# Antibody Fv variants against the HTH-type transcriptional regulator ImmR

Target, ImmR: MNIGEIIAELRMDKNMNQEDLAAVLNISRSALANWESGNRRIDIETLVVIADYFEVSCDYLLGRTKHKYNFALENKKNVDAIMDVYETLKKYKIEKE

Starting Fv: VH: QVQLQESGPGLVKPSETLSLTCTVSGFTPEPRADHWVRQAPGKGLEWLGVIQDDGSTKYNTPFTSRLTISVDTSKNQFSLKLSSVTAADTAVYYCARSYIGYFPHWGQGTLVTVSS VL: EIVLTQSPDFQSVTPKEKVTITCRASQSVRKLLHWYQQKPDQSPKLLIKHASTLESGIPSRFSGSGSGTDFTLTINSLEAEDAATYYCQQLTYGLVTFGQGTKLEIK

Structure prediction before any mutation:
């Protein structure tokens, strides 16, 4: 899926029509429609705003991953704890069946 | 770079209509929305309303009965009309252009005095 | 309607000191909280967007933090030119509100 399709999916998962998301982003509905359809490219600043609103990573919006988690929104203590676990685990080859 | 410039009468009589125009020049990224904000002397910023690039409007609640914001795309202008003004409407009036909920672009402001 | 309440209303500060201004929202605005500087007889100037992102051309001594309802503007090592009134601003569901302002003066 491209970025516009991913945004539309996230919006619909929250039971929002285009008018609802456009109001959140302070843009016209037609501007949002152009982003979702791919008729207009989304700039980097807008990408970050949308990612933060939906609490997903920018990599998820770009289609680079299936994992939505956005560490930029996590509090520092939790990030530090997660990174401590990660640093320990990356020393091993971890496989999941 | 974007420039916004307010124009209109600096003096308006009570009970009459305050009318201002904002002329926009230069390039702005889309999407965009155009707003009016005012500031009474010695007071804070008060948002009045917005017109979106599709012509839709939204007004701050105290002004819904008195405020009209309109656009003339052929002239790159948008306008404010505030009816039935009183001395309480004396303020510096700013036009501003938003981008995704914040205001990177403001006009210089124009003082409008409501007095007999 | 979302009300933004700033603290303090006024502060007199010594150059080179750290200044902290707070903005509290009556409901969560997530990270959609922005900061402006206004000097006398001038238009407001954007400093910080989206709680913590510094606008291009703004000195690095300015920083912002917070999310949800509690936000902070910090000026590290205050300069004389930073004497101004500071406003927070939010937009939710197409409605804009500003905080009441915080005036900083230099001792």
């Amino acid at each position: 899926m491209n970025i516009g399709e991913i945004i539309a999916e996230l919006r619909m998962d929250k039971n929002m029509n285009q008018e609802d998301l456009a109001a959140v982003l302070n843009i016209s509905r037609s501007a949002l429609a152009n982003w979702e359809s791919g008729n207009r490219r989304i700039d980097i600043e807008t990408l970050v705003v949308i990612a933060d609103y939906f609490e997903v990573s920018c990599d998820y919006l770009l289609g680079r991953t299936k994992h939505k988690y956005n560490f930029a929104l996590e509090n520092k203590k939790n990030v530090d704890a997660i990174m401590d676990v990660y640093e320990t685990l990356k020393k091993y080859k971890i496989e999941k069946e | 770079q974007v420039q916004l410039q307010e124009s209109g009468p600096g003096l308006v009589k009570p009970s009459e209509t305050l009318s201002l125009t904002c002329t926009v020049s230069g390039f702005t990224p889309e999407p965009r929305a155009d707003h009016w904000v005012r500031q009474a002397p010695g007071k804070g910023l008060e948002w009045l309303g917005v017109i979106q690039d599709d012509g839709s409007t939204k007004y701050n609640t105290p002004f819904t009965s008195r405020l009209t914001i309109s656009v003339d795309t052929s002239k790159n202008q948008f306008s404010l009309k505030l009816s039935s003004v009183t001395a309480a409407d004396t303020a510096v009036y700013y036009c501003a252009r938003s981008y995704i909920g914040y205001f990177p672009h403001w006009g210089q402001g124009t003082l409008v005095t409501v007095s007999s | 309607e979302i009300v933004l309440t700033q603290s303090p209303d006024f502060q007199s500060v010594t150059p080179k000191e750290k200044v902290t201004i707070t903005c509290r929202a009556s409901q969560s605005v997530r990270k959609l909280l922005h900061w402006y500087q206004q000097k006398p007889d001038q238009s407001p100037k954007l400093l910080i967007k989206h709680a913590s992102t510094l606008e291009s051309g703004i000195p690095s001594r300015f920083s912002g933090s917070g999310s949800g309802t509690d936000f902070t503007l910090t000026i590290n090592s205050l300069e004389a030119e930073d004497a101004a009134t500071y406003y927070c601003q939010q937009l939710t569901y197409g409605l804009v509100t500003f905080g009441q302002g915080t005036k900083l003066e230099i001792k």

H: and L: mark the binder's heavy and light chains, and unprefixed residues belong to the target. Numbering is sequential along each chain and follows no antibody scheme.

The site centers on the target loop N26, I27 and S28 and its flanking helices. The heavy chain also reaches R40, D43 and E45, while the light chain extends from A23 and V24 to Y53, E55 and L73. All structures and binding effects are computed, not measured. Each variant is built on and compared with the template, the best design so far.

## H:D53Q and L:L91E

H:D53 in CDR-H2 hydrogen-bonds to S28, and L:L91 in CDR-L3 rests against N26. Together the changes make predicted binding weaker. The complex cannot be modelled reliably, so neither change can be singled out.

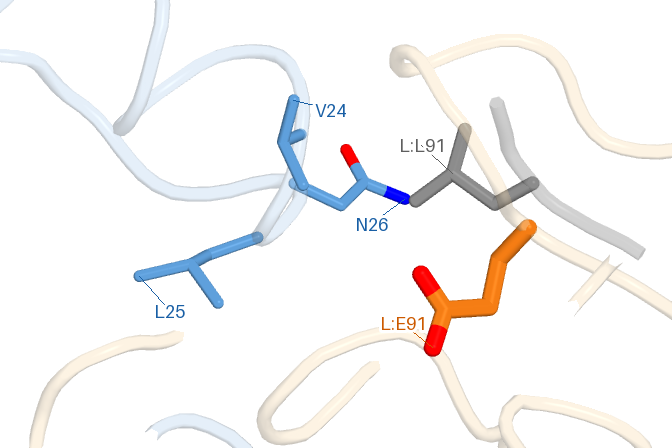
L:L91E beside V24, L25 and N26, with the old side chain gray, the new one orange and target residues blue. Only one of the repeated predictions is pictured each time, with dashes for its possible hydrogen bonds; only those that persist from model to model count as bonds in the text.

## H:D53K and H:S98R

H:D53 hydrogen-bonds to S28, as H:S98 in CDR-H3 does to N26. When both are replaced, the predicted complex is far weaker. No dependable binding geometry emerges. Long cationic side chains may fit poorly where short polar ones meet the loop.

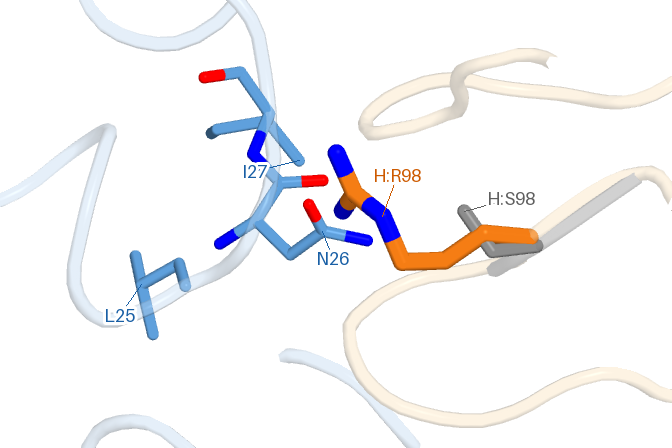
H:S98R, laid onto the template's pose, near L25, N26 and I27.

## H:S98Y

Here the serine that bonds to N26 changes alone. The predicted effect is neutral. The tyrosine lies against N26 and bonds to the L25 backbone. The CDR-L3 backbone gains hydrogen bonds to N26, while those from H:Q52 to N26 and L:G94 to A23 disappear. Gains and losses plausibly cancel.

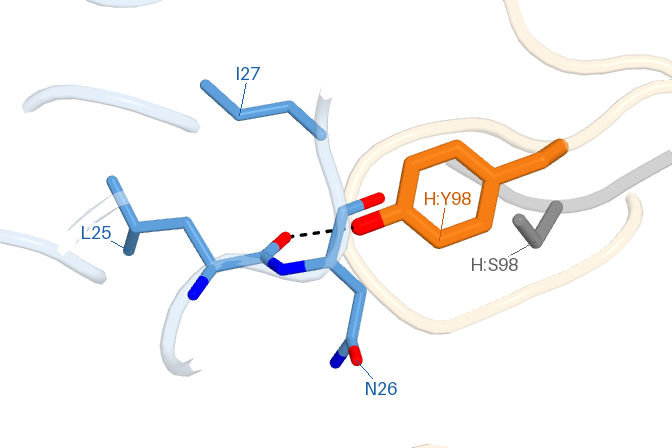
H:S98Y with L25, N26 and I27.

## H:Q52H and L:R30K

H:Q52 in CDR-H2 bonds to N26 and touches I27. L:R30 in CDR-L1 contacts Y53, bonds to its backbone and pairs with E55, but sits near the like-charged K14. These changes make predicted binding stronger, and the variant becomes the template.

The histidine spans N26, I27 and S28, and H:D54 gains a hydrogen bond to S30. The lysine keeps the Y53 contacts, losing both the salt bridge and the closeness to K14. Broader loop coverage, reduced repulsion or both could be responsible.

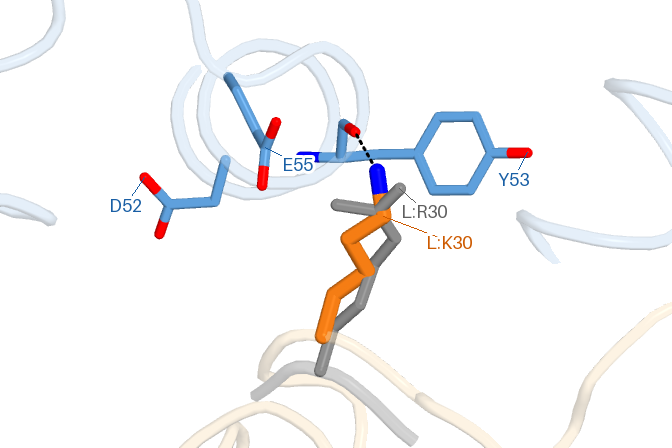
L:R30K with D52, Y53 and E55.

## H:H52G and H:S56K

H:H52 covers N26 through S28, and nearby H:S56 only grazes S28. With glycine and lysine introduced, the modelled complex is weaker. The lysine forms a salt bridge with E19, but the glycine has no lasting contact, and the links from H:P31 to A31 and H:D54 to S30 go. The new charge pair apparently cannot make up for the missing ring.

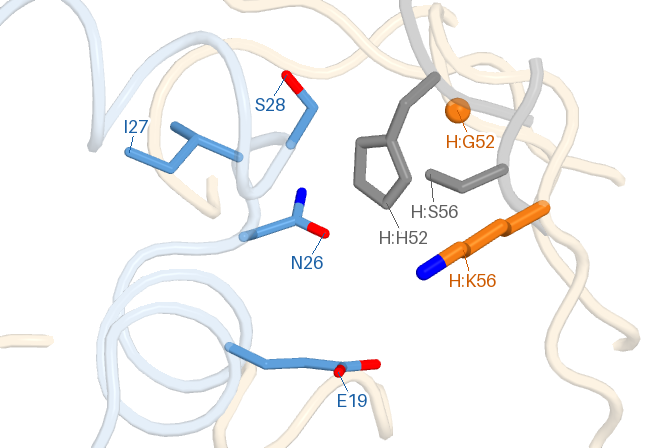
H:H52G and H:S56K with E19, N26, I27 and S28.

## H:G101R and L:L91V

H:G101 in CDR-H3 lightly brushes L25 and N26, and L:L91 contacts N26. The predicted effect is strongly detrimental. The arginine bonds to the V24 backbone, the valine still meets N26, and the H:I100 backbone gains a bond to N26, while L:K31 leaves L73. These contacts do not explain so large a drop, though arginine may crowd a space suited to glycine.

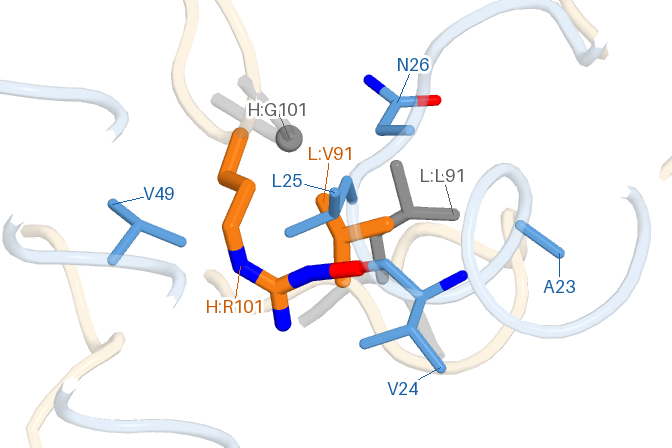
H:G101R and L:L91V with A23 through N26 and V49.

## L:Y93W

L:Y93 in CDR-L3 leans on V24. Tryptophan makes predicted binding essentially no different. It only skims A23 and V24, suggesting that close packing here contributes little.

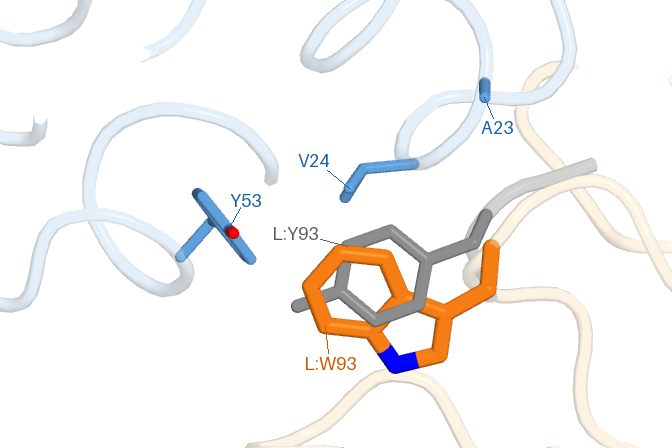
L:Y93W with A23, V24 and Y53.

## H:V50T and H:D54Y

In CDR-H2, H:V50 just reaches N26, while H:D54 touches S28 and bonds to S30. When these changes are introduced, the predicted complex is far weaker. The threonine makes no stable contact, and the tyrosine keeps S28 but loses the S30 bond. H:H52 leaves S28 and H:P31 leaves A31, although contacts form elsewhere. A disturbed fit around S28 to A31 is a likely cause, and either change could contribute.

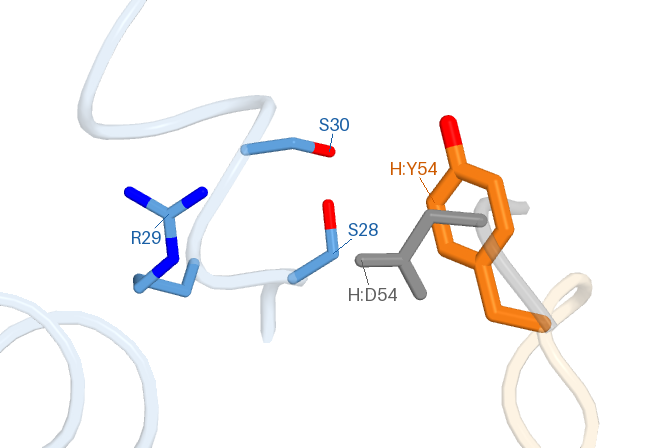
H:D54Y with S28, R29 and S30.

## H:H52F and L:Y93T

H:H52 lies across N26, I27 and S28, and L:Y93 meets V24. The predicted effect is favorable, and both changes enter the template. Phenylalanine covers the same loop residues, while threonine only brushes A23. A more hydrophobic ring may suit I27 better, although its effect is not separated from the threonine's.

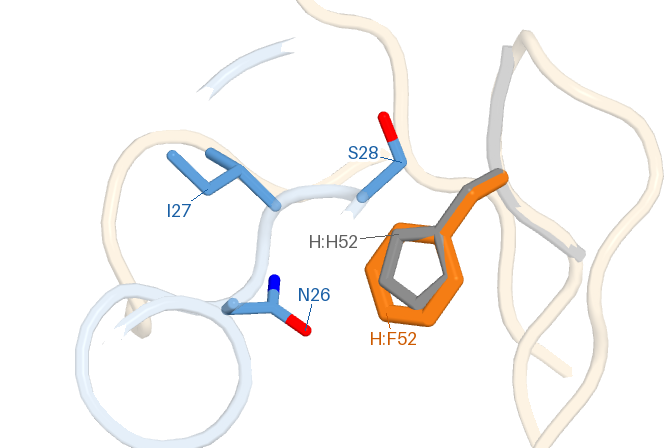
H:H52F with N26, I27 and S28.

## H:S98M

H:S98 still hydrogen-bonds to N26. Methionine makes predicted binding weaker. It touches N26 without bonding to it. Serine and the tolerated tyrosine both offer the loop a hydroxyl, so a nonpolar side chain may be a poor match here.

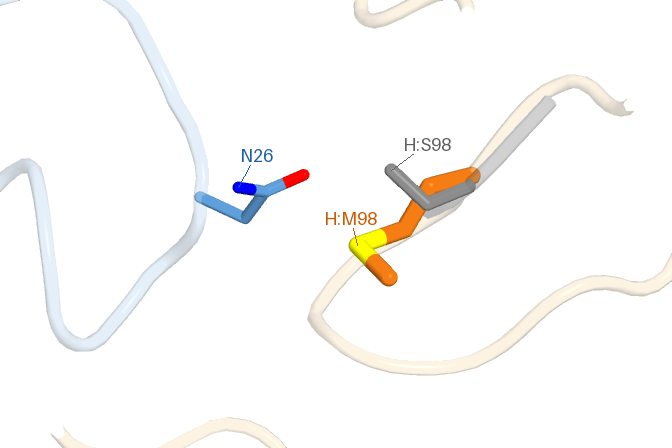
H:S98M with N26.

## H:A33E and H:I100W

H:A33 in CDR-H1 has marginal contact with N26, and H:I100 in CDR-H3 sits against E45 and T46. With both changed, the predicted complex is far weaker. Its geometry is too uncertain to assign contacts. Added charge near N26 or excess bulk against the helix could be the cause.

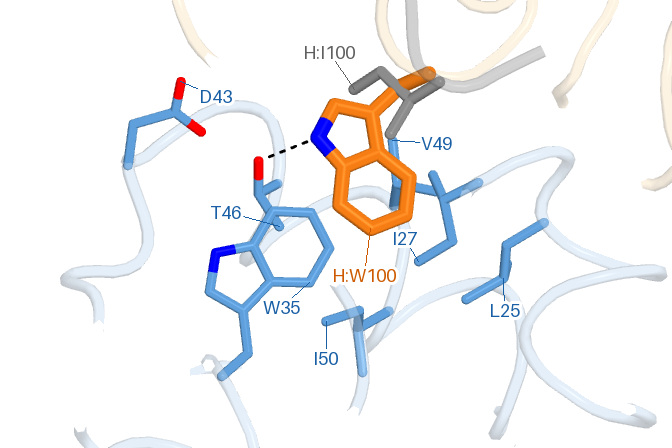
H:I100W with surrounding residues including W35, D43, T46 and V49.

## L:L91A

In this template, L:L91 contacts V24 and N26. The effect of alanine on predicted binding is favorable, and the change is carried forward. Alanine keeps only the N26 contact. Hydrogen bonds form from H:Y99 to T46 and between the L:G94 and A23 backbones, and L:K30 pairs with E55, although H:S98 loses its bond to N26. The smaller side chain probably lets both chains settle better onto the target.

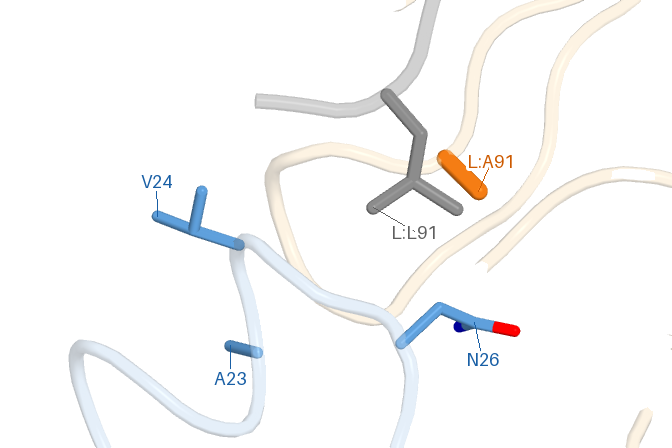
L:L91A with A23, V24 and N26.

## H:P31V and H:G55E

H:P31 in CDR-H1 nestles against I27, A31 and W35, while H:G55 in CDR-H2 has no persistent contact. The changes leave predicted binding about the same. Valine covers the same hydrophobic patch, apparently an adequate substitute, and the glutamate stays unengaged. Elsewhere, CDR-H3 gains contacts with N26 and T46 as the light chain loses some with E45 and E55.

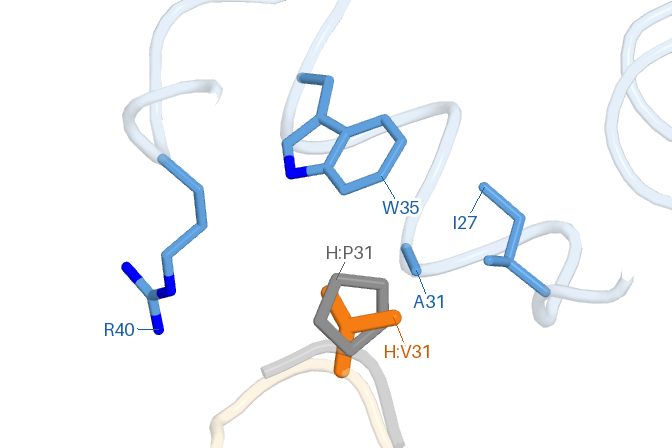
H:P31V with I27, A31, W35 and R40.

## H:F52I and L:T93V

H:F52 spans N26 through S28, and L:T93 grazes A23. When isoleucine and valine are introduced, the modelled complex is weaker. The valine remains peripheral, but isoleucine misses N26 and H:D54 loses its S30 bond. L:A91 trades packing against N26 for a backbone hydrogen bond. Loss of the ring seems the likelier cause, though it is not tested alone.

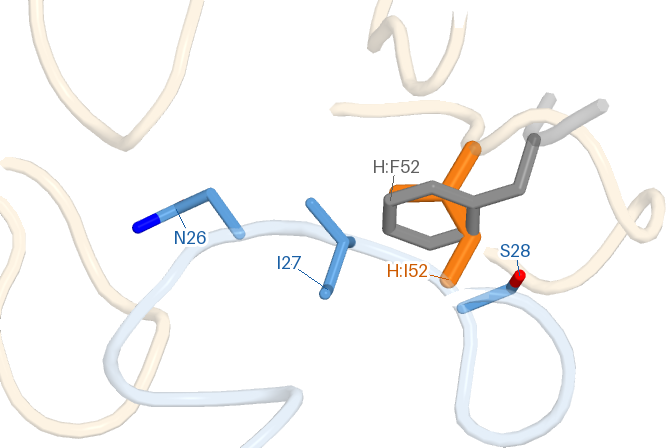
H:F52I with N26, I27 and S28.

## L:V29I and L:A91S

L:V29 in CDR-L1 makes no sustained contact, and L:A91 touches N26. The predicted effect is neutral, so the template stands. Isoleucine also stays off the target, and serine retains the N26 contact, consistent with small size being what matters there.

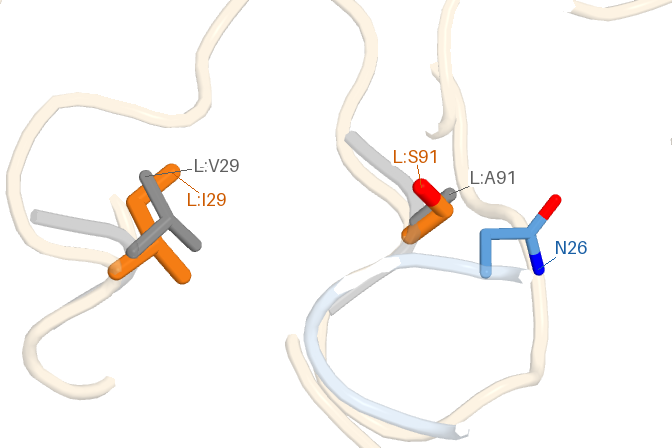
L:A91S and L:V29I, shown with N26.

## The best design and what ImmR favors

The best design carries H:Q52F, L:R30K, L:L91A and L:Y93T. Its interface is confidently modelled, and its predicted binding is far stronger than that of the starting Fv.

Final Fv: VH: QVQLQESGPGLVKPSETLSLTCTVSGFTPEPRADHWVRQAPGKGLEWLGVIFDDGSTKYNTPFTSRLTISVDTSKNQFSLKLSSVTAADTAVYYCARSYIGYFPHWGQGTLVTVSS VL: EIVLTQSPDFQSVTPKEKVTITCRASQSVKKLLHWYQQKPDQSPKLLIKHASTLESGIPSRFSGSGSGTDFTLTINSLEAEDAATYYCQQATTGLVTFGQGTKLEIK

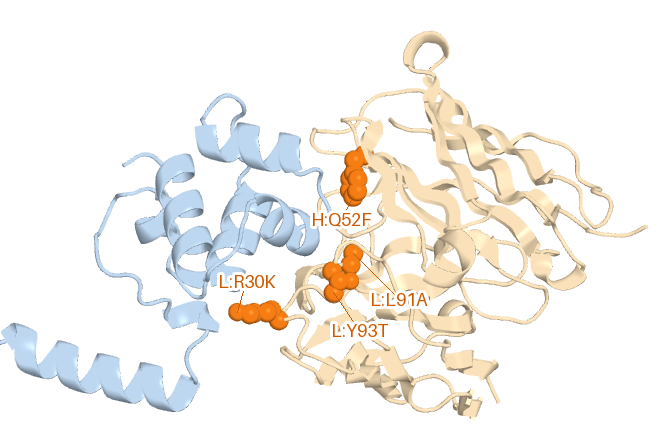
The whole final complex, with the target pale blue, the binder pale orange and side chains that differ from the start as orange spheres.

The predictions favor a close, uncrowded fit around N26 to S28. That means a flat ring at H:52, phenylalanine in the best design, and a small residue, alanine or serine, at L:91. They also favor keeping the aspartates at H:53 and H:54, which bond to S28 and S30, and a hydroxyl-bearing residue at H:98. Proline or valine at H:31 suits the I27, A31 and W35 patch.

Around this core, the modelled interface pairs H:E30 with R40 and meets D43, E45 and T46 with H:Y99, H:Y102, L:K49 and L:H50, none of which is varied here. Lysine at L:30 engages Y53 and E55, while L:93 appears not to need an aromatic ring.

The predictions argue against methionine at H:98. Less certainly, because the evidence comes from paired changes, they also argue against removing the H:52 ring, placing new charges beside N26, and adding bulk at H:54, H:100 or H:101.